Interviewer: What is the target?

Designer: An actinomycete toxin of the RelE/ParE family, from a type II toxin-antitoxin system. Its site is mostly helical, with a hydrophobic patch flanked by charged residues.

Interviewer: The target sequence is MSDRYDLLVARPARRALTQELPIKIAMAVWELLDGALRNDPYRVGKPLRDPFVGQWVARRSSYRVRYRIDEDKHAVVVLDVRARADAYHPRRA

The starting minibinder, which carries all the mutations, is MSEEEQRKELAKAVIEFLKIDLKEYEEAKKKGDTEALKKDISETIKLAVKVNKDMDKEEIIRELKEAVREAVTNPEIIEEMEERVEEVVKSQ

Predicted starting complex, target first:
């Protein structure tokens, strides 16, 4: 896959994915990170303003991902992943 | 992507996360305070077991020990972390 960005996951985001998020949320987050985010990080999220100039956020219904784009390394650096307050719910009956 | 496919992709990622944690642990050991990283490593090993539920424990241990040897160069730390892999996986 030419032109896909490399993915670098910072320690706070690794901790979220391995310890803090419900496992089903972690699976969904990883699908976004390893898919759409690597393919087109400029389209999947929106740039942040002060005090986070240079960072981006991708929001979905159950989580958000904060990241930066490092063009020198051709990489997306995932800085933080947070569940939304209503992210945990029982499966649909 | 199906839940099963998502789980398999996360399983691959967890191995990579473990390698990163192990490299950081080796660097942090030079400074003498590694307890938070030990906890992160143990939690990552536990997740590796949960997301690889079709593999038996001996297969998981072998794969995680390979990750240790790939990430860590100091033989004392390799021995320490291979023992931790066994302890954590067997406790699951």
């Amino acid at each position: 896959m030419s032109d896909r960005y490399d993915l670098l996951v910072a320690r706070p985001a690794r901790r979220a994915l391995t310890q803090e998020l419900p496992i089903k949320i972690a699976m969904a987050v990883w699908e976004l990170l390893d898919g759409a985010l690597r393919n087109d990080p400029y389209r999947v999220g929106k740039p942040l303003r002060d005090p986070f100039v240079g960072q981006w956020v991708a929001r979905r219904s159950s989580y958000r991902v904060r990241y930066r784009i490092d063009e020198d390394k051709h990489a997306v650096v995932v800085l933080d992943v947070r569940a939304r307050a209503d992210a945990y719910h029982p499966r649909r009956a | 992507m199906s839940e099963e496919e998502q789980r398999k992709e996360l399983a691959k990622a967890v191995i990579e996360f473990l390698k990163i944690d192990l490299k950081e642990y080796e660097e942090a050991k030079k400074k003498g305070d590694t307890e938070a990283l030990k906890k992160d490593i143990s939690e990552t090993i536990k997740l590796a077991v949960k997301v690889n539920k079709d593999m038996d424990k001996e297969e998981i241990i072998r794969e995680l020990k390979e990750a240790v040897r790939e990430a860590v160069t100091n033989p004392e730390i390799i021995e320490e972390m291979e023992e931790r892999v066994e302890e954590v996986v067997k406790s699951q």

How do they meet?

Designer: The binder's first helix lies across target Met27, Trp30 and Arg14, and its second along target Arg11, Arg15, Thr18 and Gln19. All structures and outcomes here are computer predictions, not measurements.

Interviewer: In the second helix, Leu47 rests on target Thr18 and Ile23. What does L47A do?

Designer: Predicted affinity is higher, making this the running best. Alanine keeps only Thr18, and the backbone of binder Ala36 gains a hydrogen bond to target Arg11. The smaller residue may let the helix settle differently.

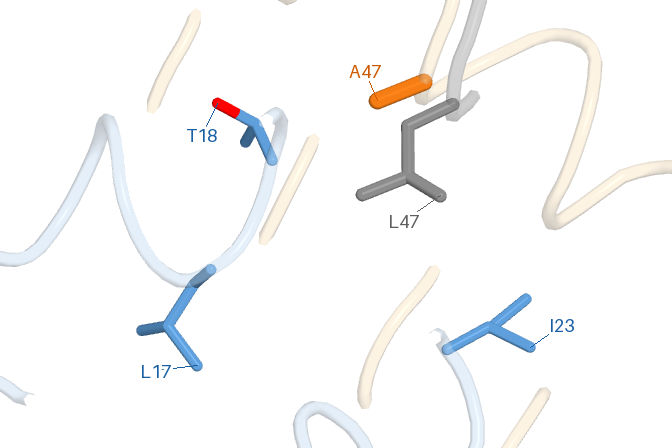
L47A beside target Leu17, Thr18 and Ile23, with the old side chain gray, the new orange and the target blue. Only one of the repeated predictions is pictured each time, with dashes for its possible hydrogen bonds; the text goes by what most predictions agree on, which may be fewer bonds.

Interviewer: And A47Y, replacing that alanine against target Thr18?

Designer: It lowers predicted affinity, so alanine stays. Tyrosine touches Thr18 and hydrogen-bonds to the backbone of target Leu17, but its ring may be too bulky here.

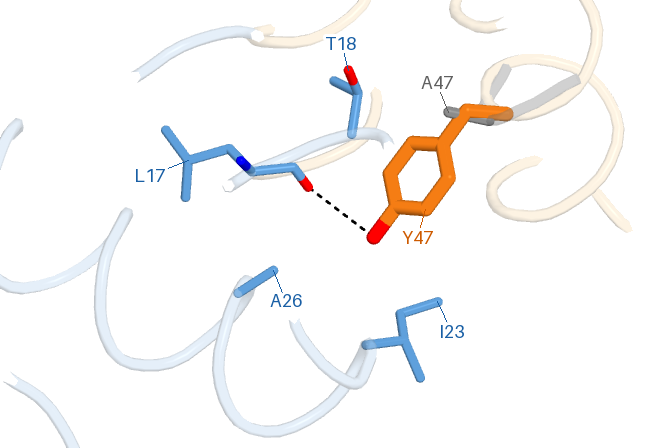
A47Y with target Leu17, Thr18, Ile23 and Ala26.

Interviewer: Binder Met1 touches target Glu31, Glu24 pairs with target Arg14, and Leu37 meets target Arg11. What about M1Q+E24G+L37R?

Designer: Predicted affinity is far lower, with no reliable placement of the binder. Glycine removes a salt bridge and arginine brings like charges together, but neither can be singled out.

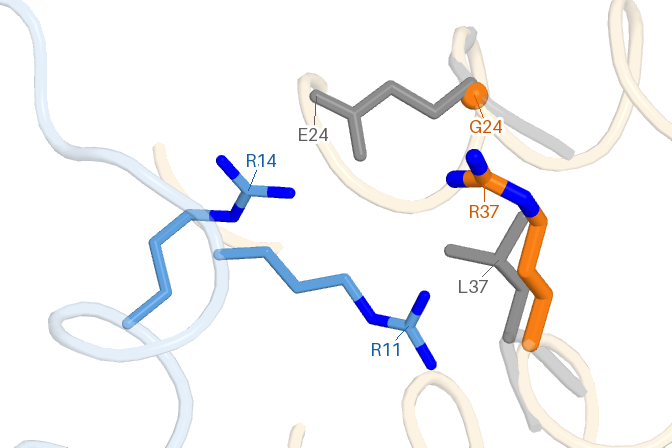
E24G and L37R, overlaid on the earlier pose, near target Arg11 and Arg14.

Interviewer: A13Q+I20K+D40S changes Ala13 against target Trp30, Ile20 against target Arg14, and Asp40, which engages target Arg11, Arg15 and Gln19.

Designer: That mutant has much lower predicted affinity and an uncertain pose. Adding positive charge and removing negative charge near arginines could contribute, as could crowding Trp30.

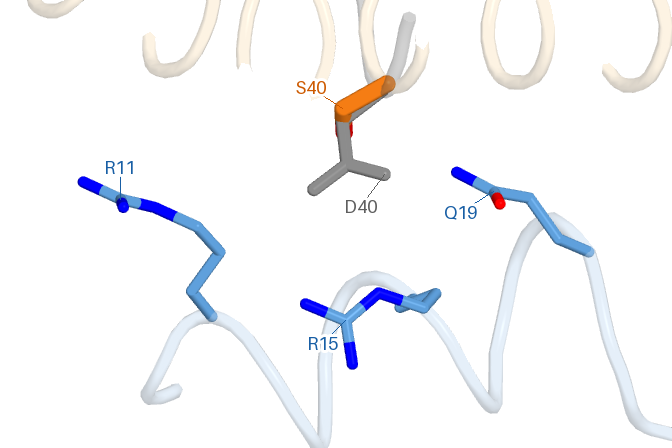
D40S with target Arg11, Arg15 and Gln19.

Interviewer: Binder Gln6 lies against target Met27 and hydrogen-bonds to target Glu31. Does Q6R matter?

Designer: Predicted affinity is essentially unchanged, and the running best stands. Arginine keeps both neighbours and forms a salt bridge with Glu31, perhaps worth little more than the hydrogen bond it replaces.

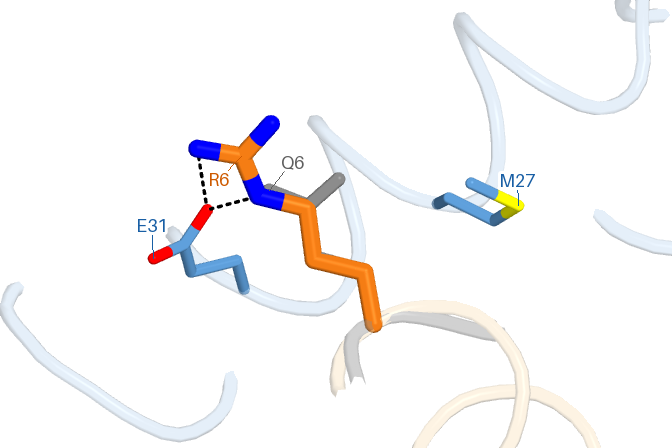
Q6R beside target Met27 and Glu31.

Interviewer: E3Q+Q6K+D21E changes that glutamine too, along with Glu3, which contacts target Lys24 and Met27, and Asp21, paired with target Arg14.

Designer: Predicted affinity is higher, and all three carry forward. Gln3 keeps only Met27, Lys6 pairs with Glu31, and Glu21 still pairs with Arg14. Binder Phe17 gains target Thr18, and binder Glu24 gains target Arg11, which lets go of binder Ala36 and Asp40. The rearranged salt bridges may fit better, but no single mutation can take credit.

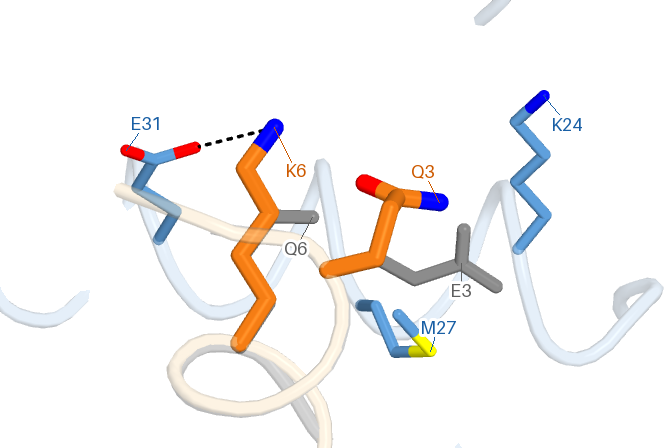
Q6K and E3Q with target Lys24, Met27 and Glu31.

Interviewer: Binder Ile20 now only grazes target Arg14. What happens with I20S?

Designer: Predicted affinity falls sharply. Serine grazes Arg14 too, while binder Asp40 loses its hydrogen bond to target Gln19. The direct contacts don't explain the drop; isoleucine may support the binder's own shape.

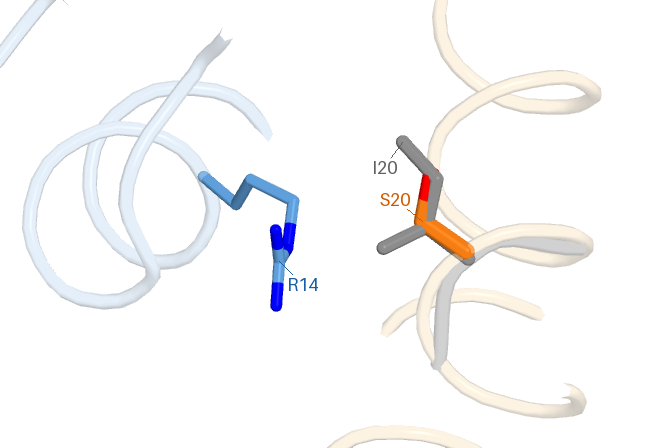
I20S near target Arg14.

Interviewer: How about A13G, where the first helix sits against target Trp30?

Designer: The result is far lower predicted affinity. Glycine scarcely reaches Trp30, binder Met1 leaves target Glu31, and binder Asp40 loses contacts with target Arg15 and Gln19. Alanine's methyl group probably supplies both fit and helix stability.

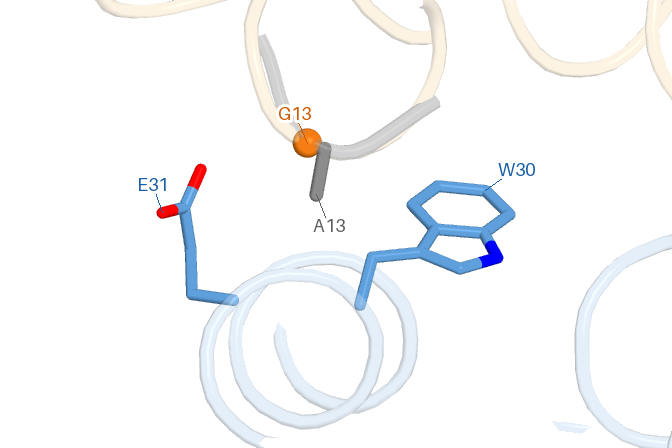
A13G near target Trp30 and Glu31, with the old binder overlaid on the new pose.

Interviewer: Consider I20N+K50R+V51A. Binder Ile20 brushes target Arg14, Lys50 brushes target Ile23, and Val51 packs against Ile23.

Designer: Predicted affinity is lower. Arg50 hydrogen-bonds to the backbone of target Thr18, but Asn20 holds no lasting contact and Ala51 hardly reaches Ile23. Lost hydrophobic bulk may outweigh the new bond.

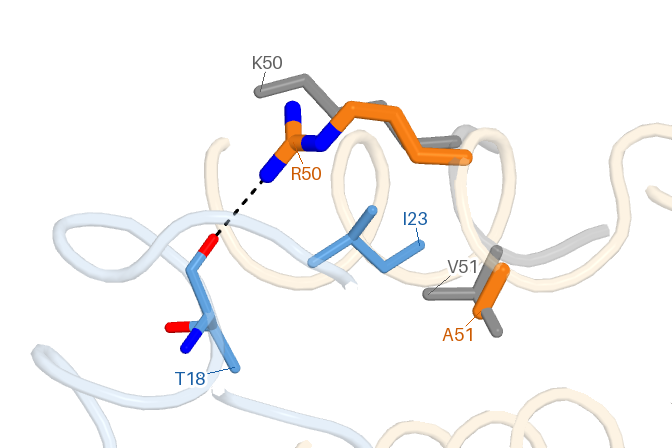
K50R and V51A with target Thr18 and Ile23.

Interviewer: Binder Leu10 nestles among target Ala26, Met27 and Trp30. What does L10Y give?

Designer: Lower predicted affinity. Tyrosine reaches target Ile23 and hydrogen-bonds to the backbone of target Leu17, but gives up Trp30, while binder Gln3 and Lys6 lose Met27. The larger ring seems to disturb the helix's seating.

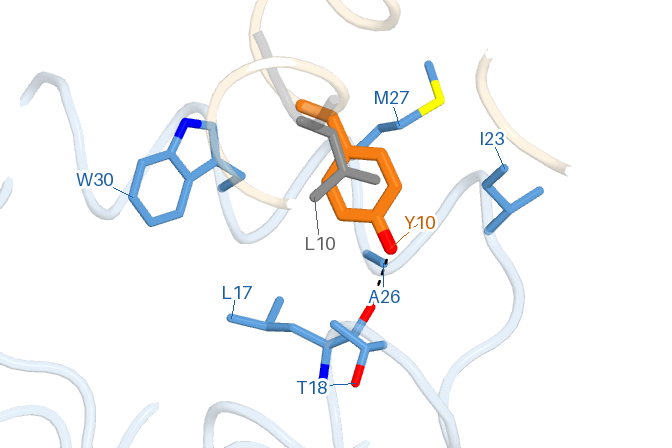
L10Y among target Leu17, Thr18, Ile23, Ala26, Met27 and Trp30.

Interviewer: And E43S, where the binder's glutamate leans on target Gln19?

Designer: Predicted affinity holds about level, so the running best keeps glutamate. Serine also touches Gln19, suggesting that the charge is dispensable.

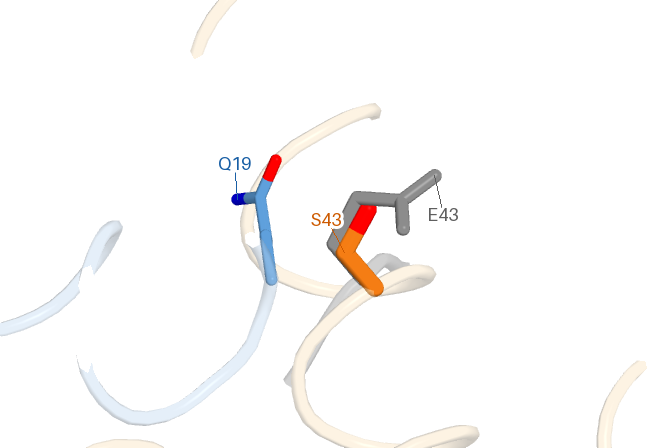
E43S beside target Gln19.

Interviewer: Binder Glu24 forms salt bridges with target Arg11 and Arg14. What about E24Q?

Designer: Predicted affinity is much lower. Glutamine loses both bridges, and binder Asp40 shifts toward Arg11, losing contacts with target Arg15 and Gln19. Since the shape is so similar, the negative charge is probably what counts.

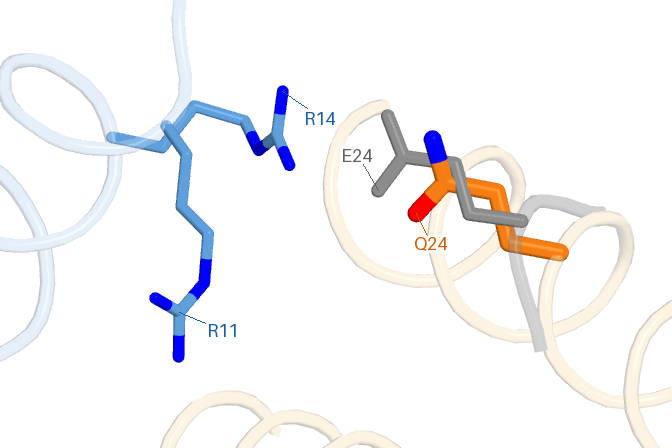
E24Q with target Arg11 and Arg14.

Interviewer: F17H replaces a binder ring surrounded by target Val9, Arg14, Leu17, Thr18 and Trp30.

Designer: Predicted affinity plunges, and no dependable pose emerges. Histidine is smaller and more polar, so it likely fills this largely hydrophobic spot poorly.

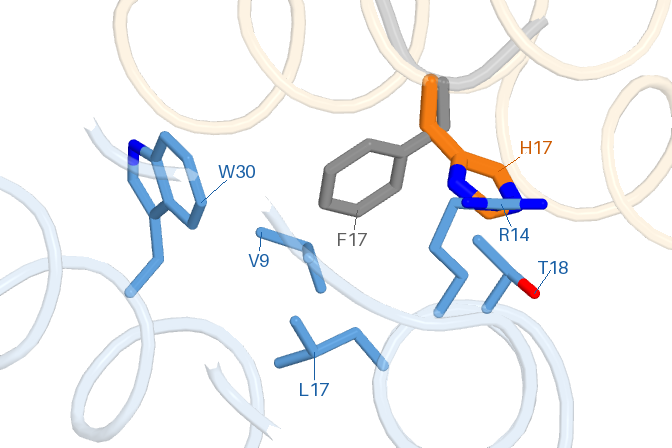
F17H, overlaid on the earlier pose, among target Val9, Arg14, Leu17, Thr18 and Trp30.

Interviewer: What of Q3A+K6E+I20E? Binder Gln3 and Lys6 touch target Met27, Lys6 pairs with target Glu31, and Ile20 skims target Arg14.

Designer: This mutant's predicted affinity is far lower, and its placement is unresolved. Glu6 might repel Glu31, and position 20 again turns polar, but the effects can't be separated.

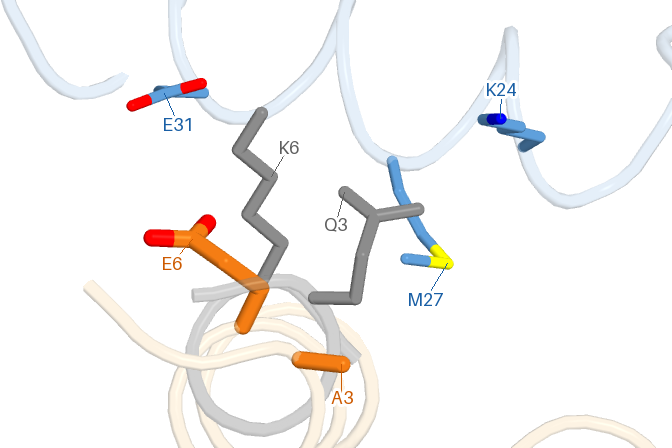
K6E and Q3A, overlaid on the earlier pose, near target Lys24, Met27 and Glu31.

Interviewer: Binder Leu37 by now has only a glancing contact with target Arg11. What does L37A do?

Designer: Predicted affinity is far higher, and this becomes the running best. Alanine makes no consistent target contact, so the contacts don't account for the gain. Removing bulk might give Arg11 room.

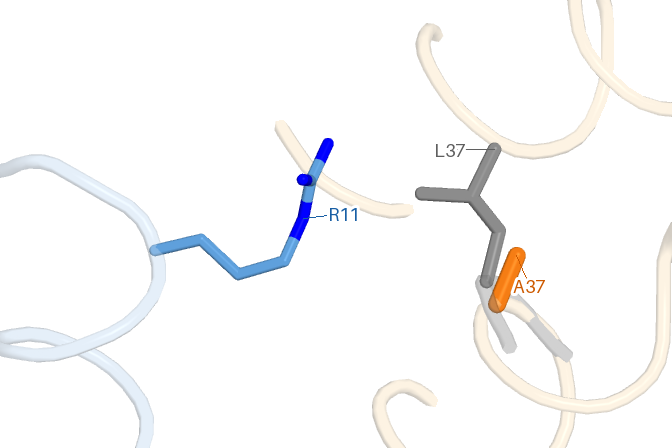
L37A near target Arg11.

Interviewer: L10N+I20Q+E43K alters Leu10 against target Ala26, Met27 and Trp30, Ile20 near target Arg14, and Glu43 against target Gln19.

Designer: Predicted affinity drops steeply, without a trustworthy pose. Asparagine in the hydrophobic patch is a plausible cause, though either other mutation could contribute.

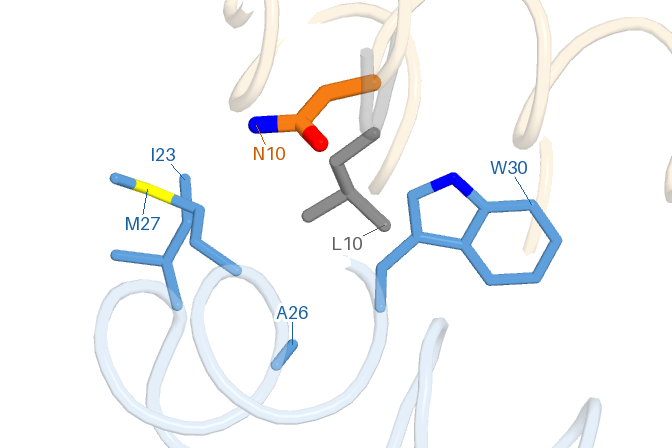
L10N, overlaid on the earlier pose, with target Ile23, Ala26, Met27 and Trp30.

Interviewer: Back at binder Ala13, against target Trp30, how does A13L fare?

Designer: Its predicted affinity is much lower. Leucine makes only marginal contact with Trp30, binder Phe17 loses that ring, and binder Met1 loses target Glu31. Taken with glycine, this suggests a space sized for a methyl group.

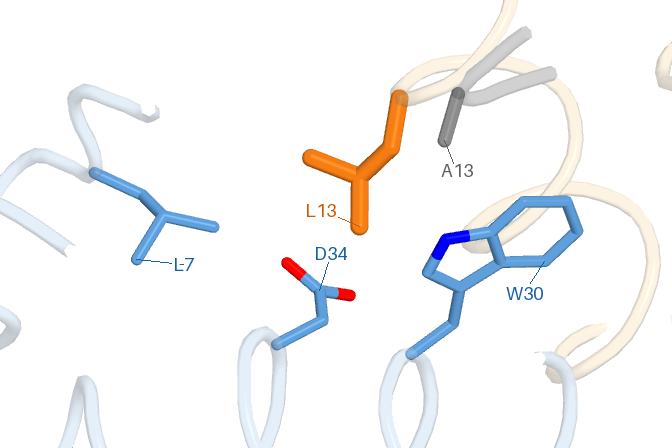
A13L with target Leu7, Trp30 and Asp34.

Interviewer: Binder Arg7 lies along target Met27. And R7H?

Designer: Predicted affinity is lower, so arginine stays. Histidine still touches Met27, leaving the cause unclear; arginine's long chain may cover it better.

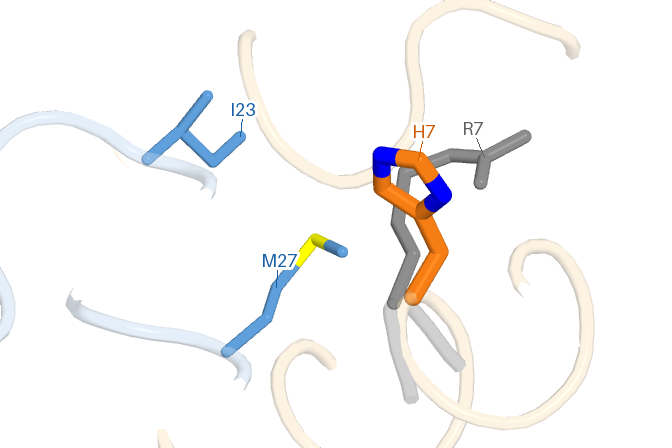
R7H beside target Ile23 and Met27.

Interviewer: A47L returns leucine to where the binder's alanine touches target Thr18.

Designer: Predicted affinity stays about the same, and alanine is retained. Leucine regains target Ile23 as binder Val51 loses it, and binder Glu21 and Asp40 add contacts with target Arg14. Alanine's earlier advantage apparently depends on the surrounding sequence.

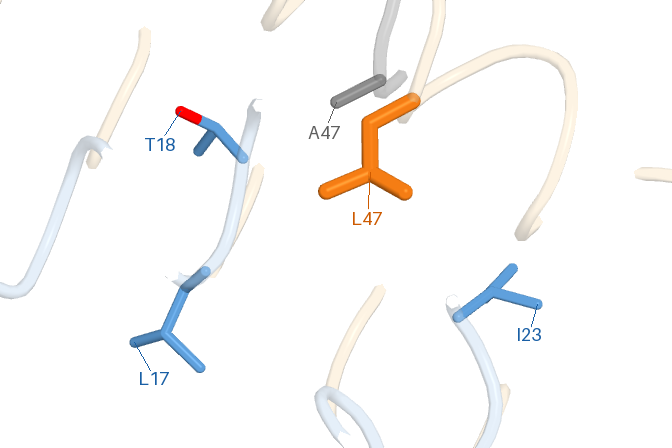
A47L with target Leu17, Thr18 and Ile23.

Interviewer: Which design is best overall?

Designer: The one carrying E3Q+Q6K+D21E+L37A+L47A, with far higher predicted affinity than the start and a confidently modelled interface. Its sequence is MSQEEKRKELAKAVIEFLKIELKEYEEAKKKGDTEAAKKDISETIKAAVKVNKDMDKEEIIRELKEAVREAVTNPEIIEEMEERVEEVVKSQ

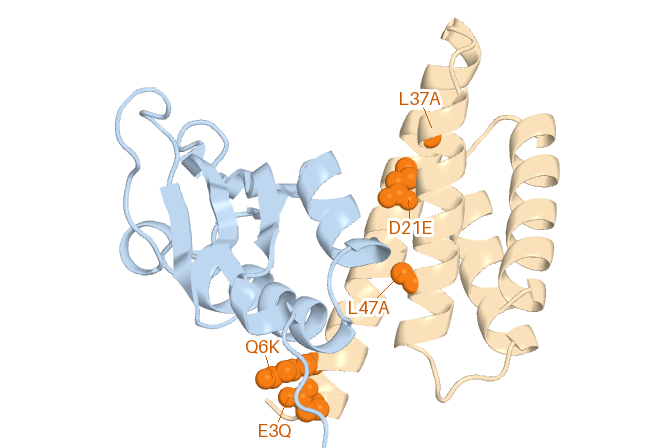
The final complex, with the target pale blue, the binder pale orange and the changed side chains as orange spheres.

Interviewer: What does this target want from a binder?

Designer: The predictions favor a closely fitted hydrophobic face on the first helix: Leu10 against target Ala26, Met27 and Trp30, little Ala13 against Trp30, and Phe17 between Trp30 and target Arg14. Beside it, they favor acids facing the target's arginines. Binder Glu24 has the clearest support, with Glu21 and Asp40 also forming salt bridges. They also prefer binder Arg7, Ile20 despite its slight contact, and alanine at 37, while positions 6 and 43 allow some variation.

The changes to avoid in the binder, by these predictions, are tyrosine at 10 or 47, glycine or leucine at 13, polar replacements at 17 or 20, and loss of the charge at 24.